Editing a minibinder against a bacterial nucleoside 2-deoxyribosyltransferase

The target is a bacterial nucleoside 2-deoxyribosyltransferase, with the sequence MAKVYLIGSLRNPEVPKVANKIRELGFEVFDDWHAAGPEADDKWRDYEKLRGRTYRDALEGFAAEHVYQFDLRHLDSSDITILYLPAGKSGHLELGYAIGKGKKGYILLDDPERWDVMYKFAHGVFHNFEELIEEMRKVKNEFIQG

The starting minibinder is MSMKEIIELIIELFKKVVAEKEKENGSVSGDEMWAIAFEVMMKYEKNGLTEEDIEIIFDRFSEFIEER

Predicted structure:
Amino acid sequence: MAKVYLIGSLRNPEVPKVANKIRELGFEVFDDWHAAGPEADDKWRDYEKLRGRTYRDALEGFAAEHVYQFDLRHLDSSDITILYLPAGKSGHLELGYAIGKGKKGYILLDDPERWDVMYKFAHGVFHNFEELIEEMRKVKNEFIQG
Amino acid sequence: MSMKEIIELIIELFKKVVAEKEKENGSVSGDEMWAIAFEVMMKYEKNGLTEEDIEIIFDRFSEFIEER
Repeated sequence: MAKVYLIGSLRNPEVPKVANKIRELGFEVFDDWHAAGPEADDKWRDYEKLRGRTYRDALEGFAAEHVYQFDLRHLDSSDITILYLPAGKSGHLELGYAIGKGKKGYILLDDPERWDVMYKFAHGVFHNFEELIEEMRKVKNEFIQG
Repeated sequence: MSMKEIIELIIELFKKVVAEKEKENGSVSGDEMWAIAFEVMMKYEKNGLTEEDIEIIFDRFSEFIEER
């Protein structure tokens, strides 16, 4: 079963709905596995500052390594990565990593005020859920036949 | 209190806070669970945990979070 790493805001109630529709197509979906998000990062910073660590020291530390490897393992085990915007810098890095490793990567967004030409790097940029689902149907056939 | 006992208290508190958040909100994300982990670690920062103790604790956090 092909695996989808779905990056989206956990405060966005549409993210679980998108995840479930993708599951209905026959994909396994990881929609709440990412560890490095805004709350975790803020608390990691507070924790490391309390210990007297600089940002650079903290990045080389065990706590950061653990959170990083947690996300990386799940990202590496996925076949497809979807960035459901709005999302932060970490989600963009994860998408870029996945695409750079030769995996399919997609962006789902609603009519953005800021235009980012580097989104061209994604295998598809979709403005609505139905467009994404059509692409997922096509891609599913590639995994079944391969 | 032994360091082993302090480690178990940390893990128990972490699990308790995760369960409370899940009950309040119906779900709890990985981002939220890791935030809770760091908050708990801050509460015990002055208990003399070594880097090795911290590694053990974070391994336990990861195991719990991964299994959900």

The structures and effects on binding described here are a model's predictions, presumably reasonable but never measured.

If the first trial's pair, E55D+S62I, is tested, it should come out ahead of the starting design. Both edits lie in the binder's third helix. E55 only leans on target F62, whereas the shorter D55 keeps that contact and adds hydrogen bonds to target H66. I62 gives up the serine's hydrogen bond to H66 but lays a hydrophobic side chain against that ring and target F70. Either could help, and both go into the baseline, the best design so far.

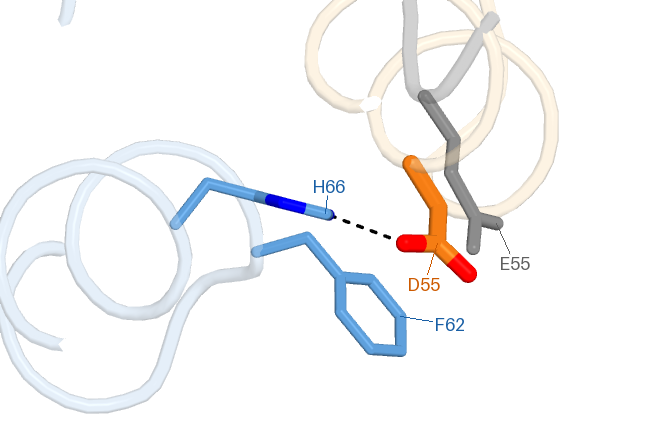
E55D beside target F62 and H66, with the old side chain gray, the new one orange and the target's residues blue. Dashes in these pictures mark polar contacts in a single prediction; the description keeps to bonds found in a majority of the models.

Introduced into this binder's second helix, D31H is predicted to improve binding. The aspartate hydrogen-bonds to the target's backbone but sits close to the like charge of target E39. Histidine keeps backbone hydrogen bonds to target G37 and A40 and settles against L10, A35 and A40. I suspect the gain comes from relieving the repulsion while adding a ring that can pack. H31 is carried forward.

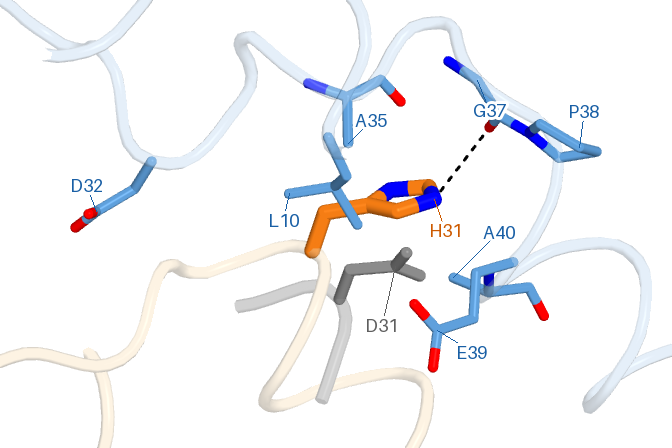
D31H among target L10, D32, A35, G37, E39 and A40.

The binder carrying E39L+F58Y is expected to underperform the baseline by a wide margin. In the baseline, binder E39 forms a salt bridge with target K43, and F58 rests against target A63 and H66. Leucine cannot make that bridge, and tyrosine brings a hydroxyl into a packed spot. The model cannot place this variant reliably, so the responsibility stays unassigned.

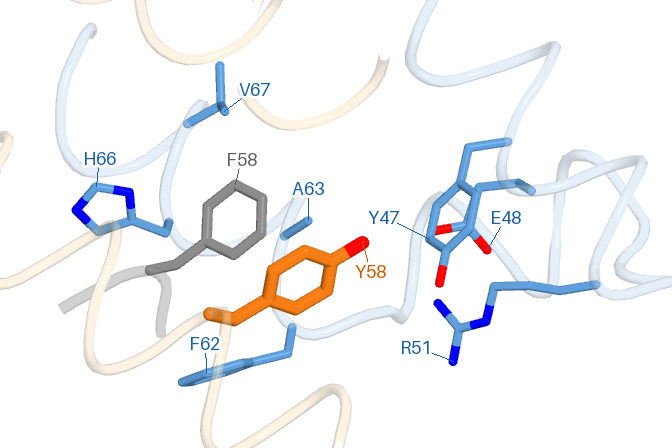
F58Y with target Y47, F62, A63, H66 and V67.

The next trial models M41F, which appears to impair binding. Both side chains, in the second helix, lie against target Y47, so the ring finds no new partner, while binder H31 and D55 each lose a backbone hydrogen bond. Flexible methionine may simply fit better, though the local contacts do not explain the result.

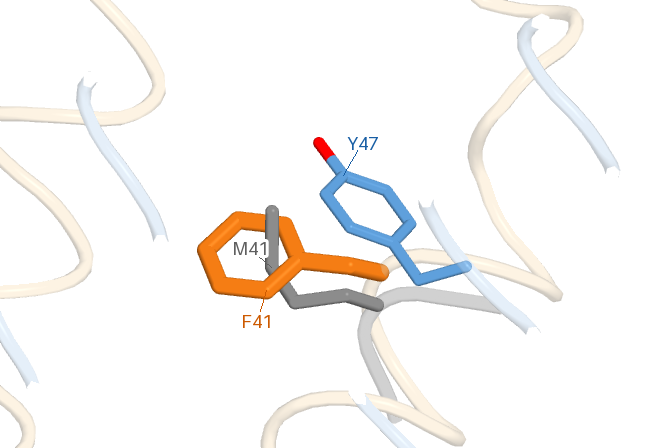
M41F next to target Y47.

Put to the test, A35Q+D59S should finish ahead of the baseline. In the second helix, A35 touches target E39, while the longer, polar Q35 lies along target K43. In the third, D59 rests against target H66, which S59 only grazes. No new hydrogen bond accounts for the gain, and I cannot divide it between the edits. Both join the baseline.

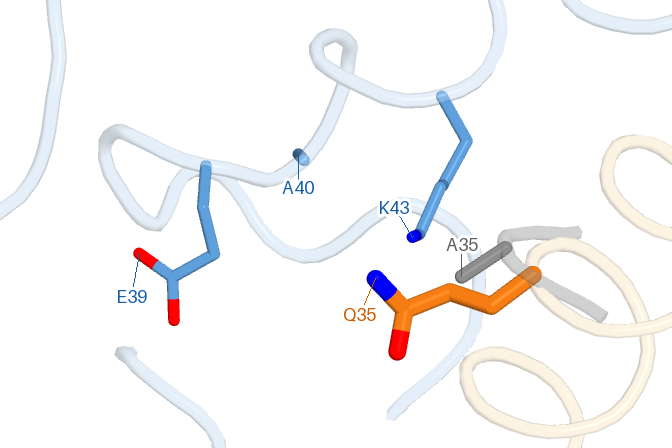
A35Q with target E39, A40 and K43.

With D55L introduced, predicted binding is greatly impaired. Leucine still touches target F62, but the hydrogen bonds to H66 are gone, and binder E51 loses its salt bridge to target R53. Although position 55 sits among aromatic rings, its job seems to be a polar one that hydrophobic contact cannot replace.

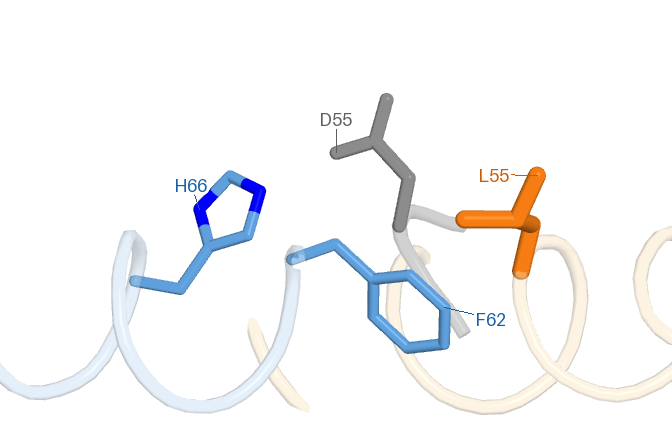
D55L beside target F62 and H66.

A binder with E45L+I65P is predicted to fall far short of the baseline. L45 keeps the glutamate's contacts with target L50 and R51 and adds Y47, but P65 loses the isoleucine's hold on target F70. The whole binder shifts, pulling W34 off target F70 and F38 off target V67. Proline disrupts helices, which makes it my first suspect, although the two edits are not separated.

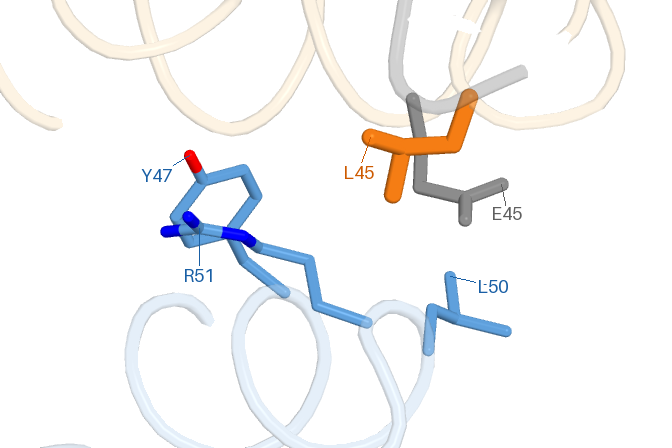
E45L with target Y47, L50 and R51.

Modelled next is F38V, and it appears to weaken binding severely. From the second helix, F38 reaches into a pocket lined by target K43, W44, Y47, A63 and V67. With valine there, no dependable arrangement of the complex emerges. A small, branched side chain presumably leaves this pocket unfilled, which argues that the phenylalanine is an anchor.

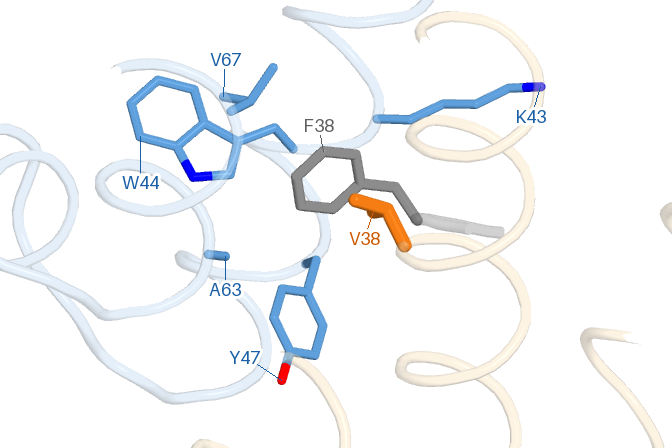
F38V amid target K43, W44, Y47, A63 and V67.

If E51D is tested, it should come out behind the baseline. Binder E51, in the third helix, forms salt bridges with target R51 and R53 and hydrogen-bonds to the backbone of F62. Aspartate keeps the R51 bridge and still touches F62, but loses the R53 bridge and the hydrogen bond. Binder I54 also comes away from target F62 and A63. The charge suits the site, but the reach is apparently too short.

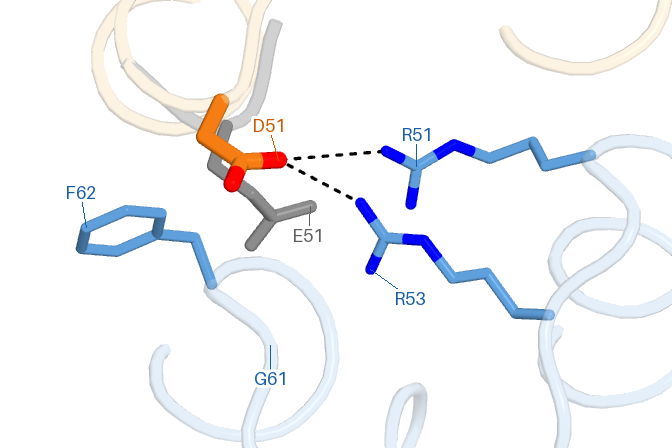
E51D with target R51, R53, G61 and F62.

When introduced instead, E51K is predicted to impair binding heavily. Lysine makes no lasting contact with the target, I54 again lets go, and D55 loses its backbone hydrogen bond to target H66. A positive charge facing the target's arginines is probably repelled, which would explain why this costs more than shortening the acid.

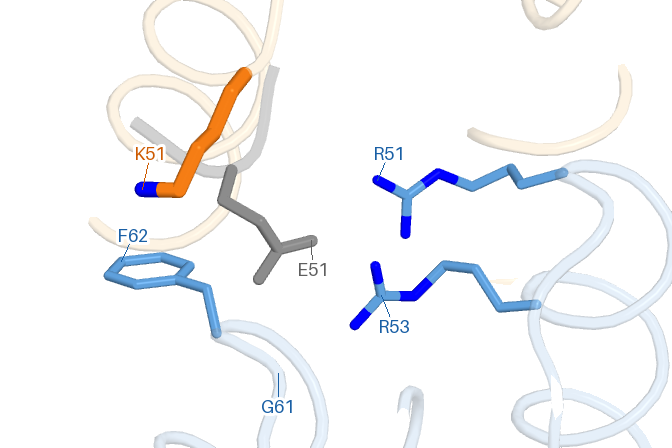
E51K with target R51, R53, G61 and F62.

Carrying E51L+I54W, the binder is expected to do far worse than the baseline. Leucine has no charge to offer the arginines, and tryptophan is much bulkier than the isoleucine that fits against target F62 and A63. The model settles on no trustworthy complex. Losing the acid may be enough, so this says little about tryptophan alone.

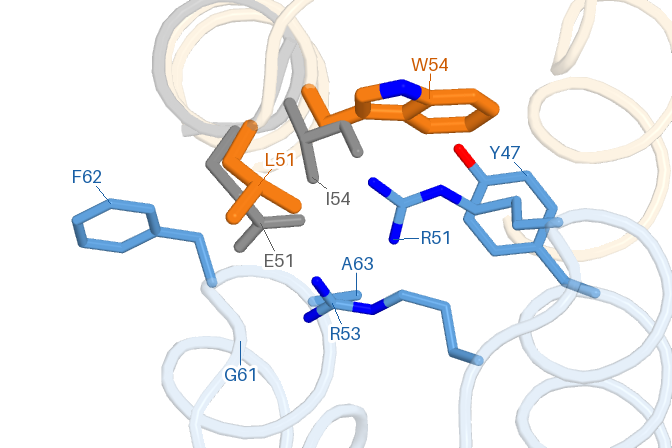
E51L+I54W laid onto the baseline's pose, with target Y47, R51, R53, F62 and A63.

What is modelled next is Q35R+E51R, which appears to damage binding badly. Binder R35 stays against target K43 and gains a salt bridge with target E39. At position 51, however, arginine forfeits the glutamate's salt bridges and only brushes target F62, and I54 and D55 lose the same contacts as with lysine. That resemblance points to the charge reversal, and leaves the value of R35 open.

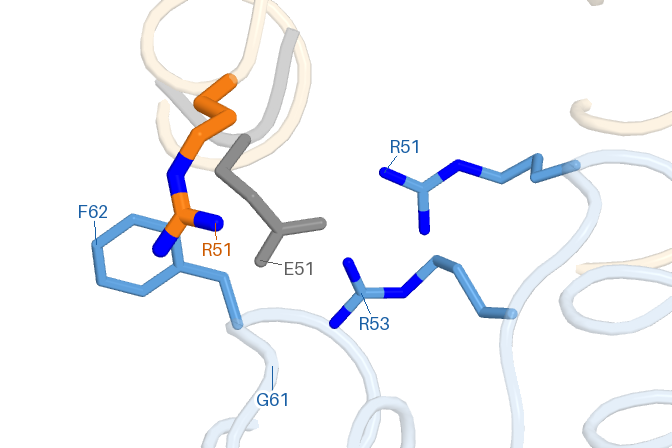
E51R with target R51, R53, G61 and F62.

In a test, G30S+E39Y should land far behind the baseline. Binder G30, in the second helix, makes a backbone hydrogen bond to target D32, which serine trades for side-on contact with D32 and F70. Y39 loses the salt bridge to target K43 and finds no stable partner. Crowding at position 30 and the missing charge at 39 are both plausible causes.

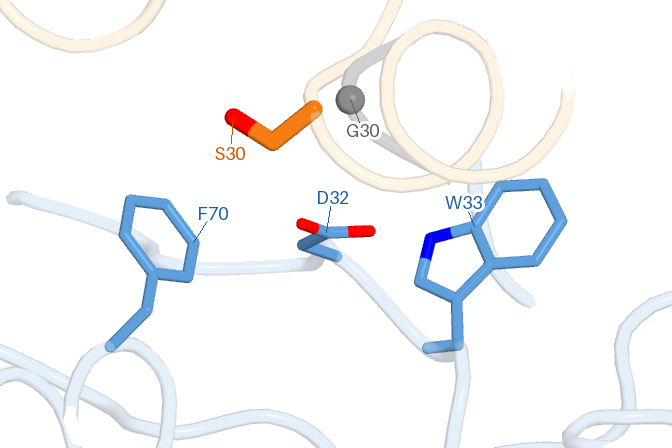
G30S near target D32, W33 and F70.

Introducing E39R+E45W sharply impairs predicted binding. Binder R39 would bring a positive charge up to target K43, and W45 would put a large ring where glutamate lies against target L50 and R51. The variant has no reliable placement, so these remain chemical arguments without new contacts to check them against.

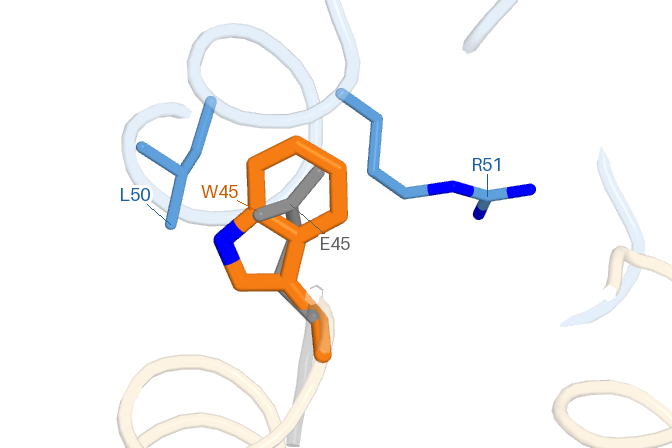
E45W beside target L50 and R51.

The variant with E39A+D55E is predicted to trail the baseline by a long way. Binder A39 no longer holds target K43. E55 keeps its contact with target F62 but loses the hydrogen bonds to H66, and binder E51 parts from target R53. Polar links thus go missing on both helices, and this trial alone cannot say which matter more.

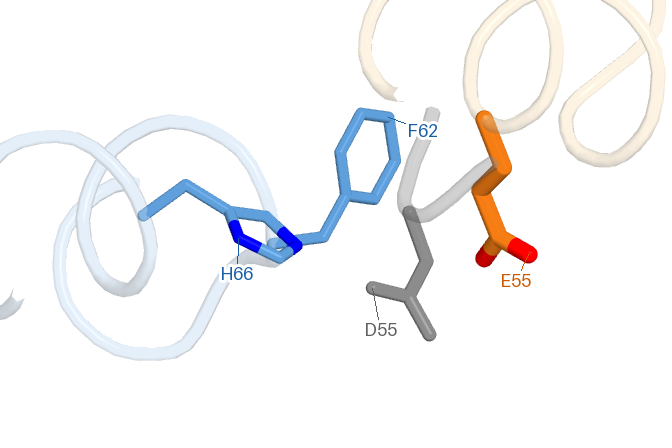
D55E, from E39A+D55E, with target F62 and H66.

Modelled by itself, D55E appears to impair binding greatly. The hydrogen bonds to target H66 again vanish, and binder E51 comes off target F62. This edit is enough for a large loss, so the previous trial cannot be taken as evidence against E39A. Since glutamate and leucine both fare poorly, position 55 seems to need aspartate's short reach as well as its polarity. That also suggests E55D contributed to the first trial's gain.

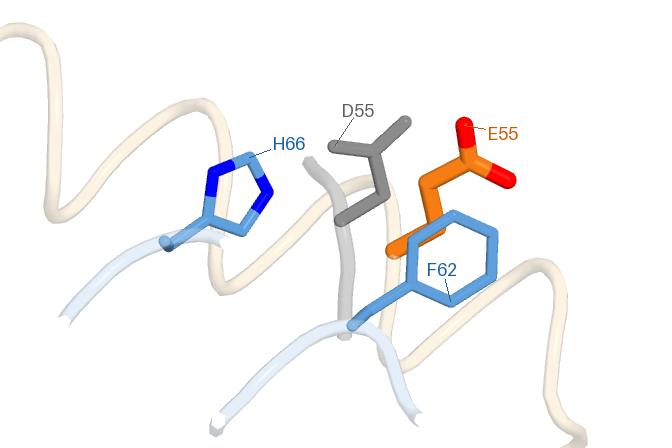
D55E alone, with target F62 and H66.

If Q35T is tested, it should come out about level with the baseline. Threonine lies against target K43 as glutamine does, and binder G30 and H31 pick up backbone hydrogen bonds to target W33 and A35 without evident benefit. Glutamine's length seems unnecessary here, but with nothing gained the baseline keeps Q35.

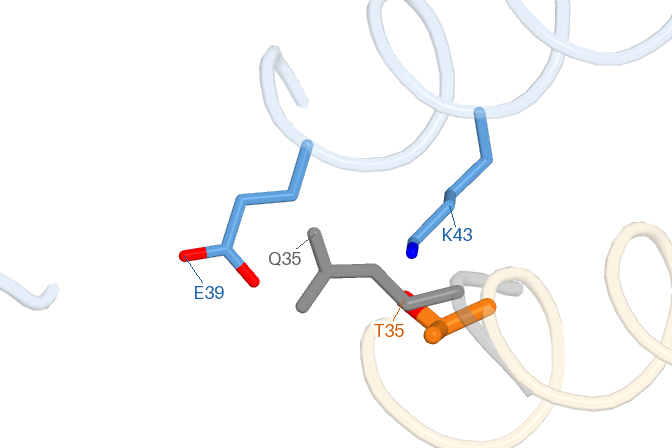
Q35T beside target E39 and K43.

The best design overall carries D31H+A35Q+E55D+D59S+S62I. It is predicted to bind far better than the start, with a confidently modelled interface, and its sequence is MSMKEIIELIIELFKKVVAEKEKENGSVSGHEMWQIAFEVMMKYEKNGLTEEDIDIIFSRFIEFIEER

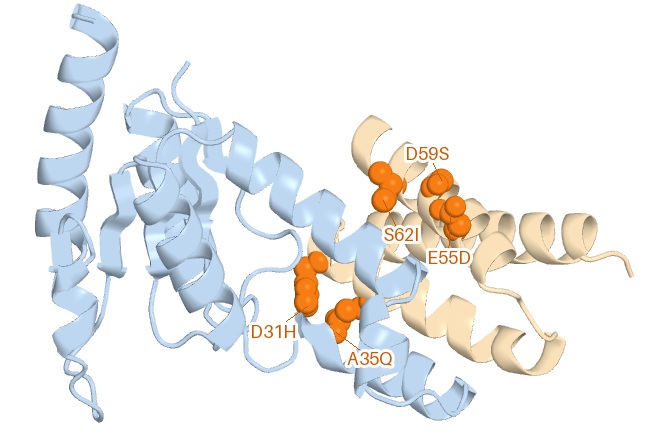
The final complex, with the target pale blue, the binder pale orange and the side chains that differ from the start as orange spheres.

The predictions favor a hydrophobic center held by precisely sized polar side chains. On the binder's second helix, they favor a large aromatic residue, F38, in the pocket around target W44, Y47 and V67, with methionine over phenylalanine at 41. Histidine is preferred to aspartate at 31, near target E39, while 35 accepts glutamine or threonine. Binder W34 and M42 add packing but were never varied. On the third helix, the clearest preferences are glutamate at 51, long enough to span target R51 and R53, and aspartate at 55, short enough to engage target H66. Binder I54, F58, I62 and I65 cover the target's surface from F62 to F70.

The predictions weigh against shrinking F38, shortening or reversing the charge of E51, and putting glutamate or leucine at 55. Keeping binder E39 for target K43, retaining G30 and E45, and avoiding proline in the third helix also look prudent, though that evidence comes only from paired edits.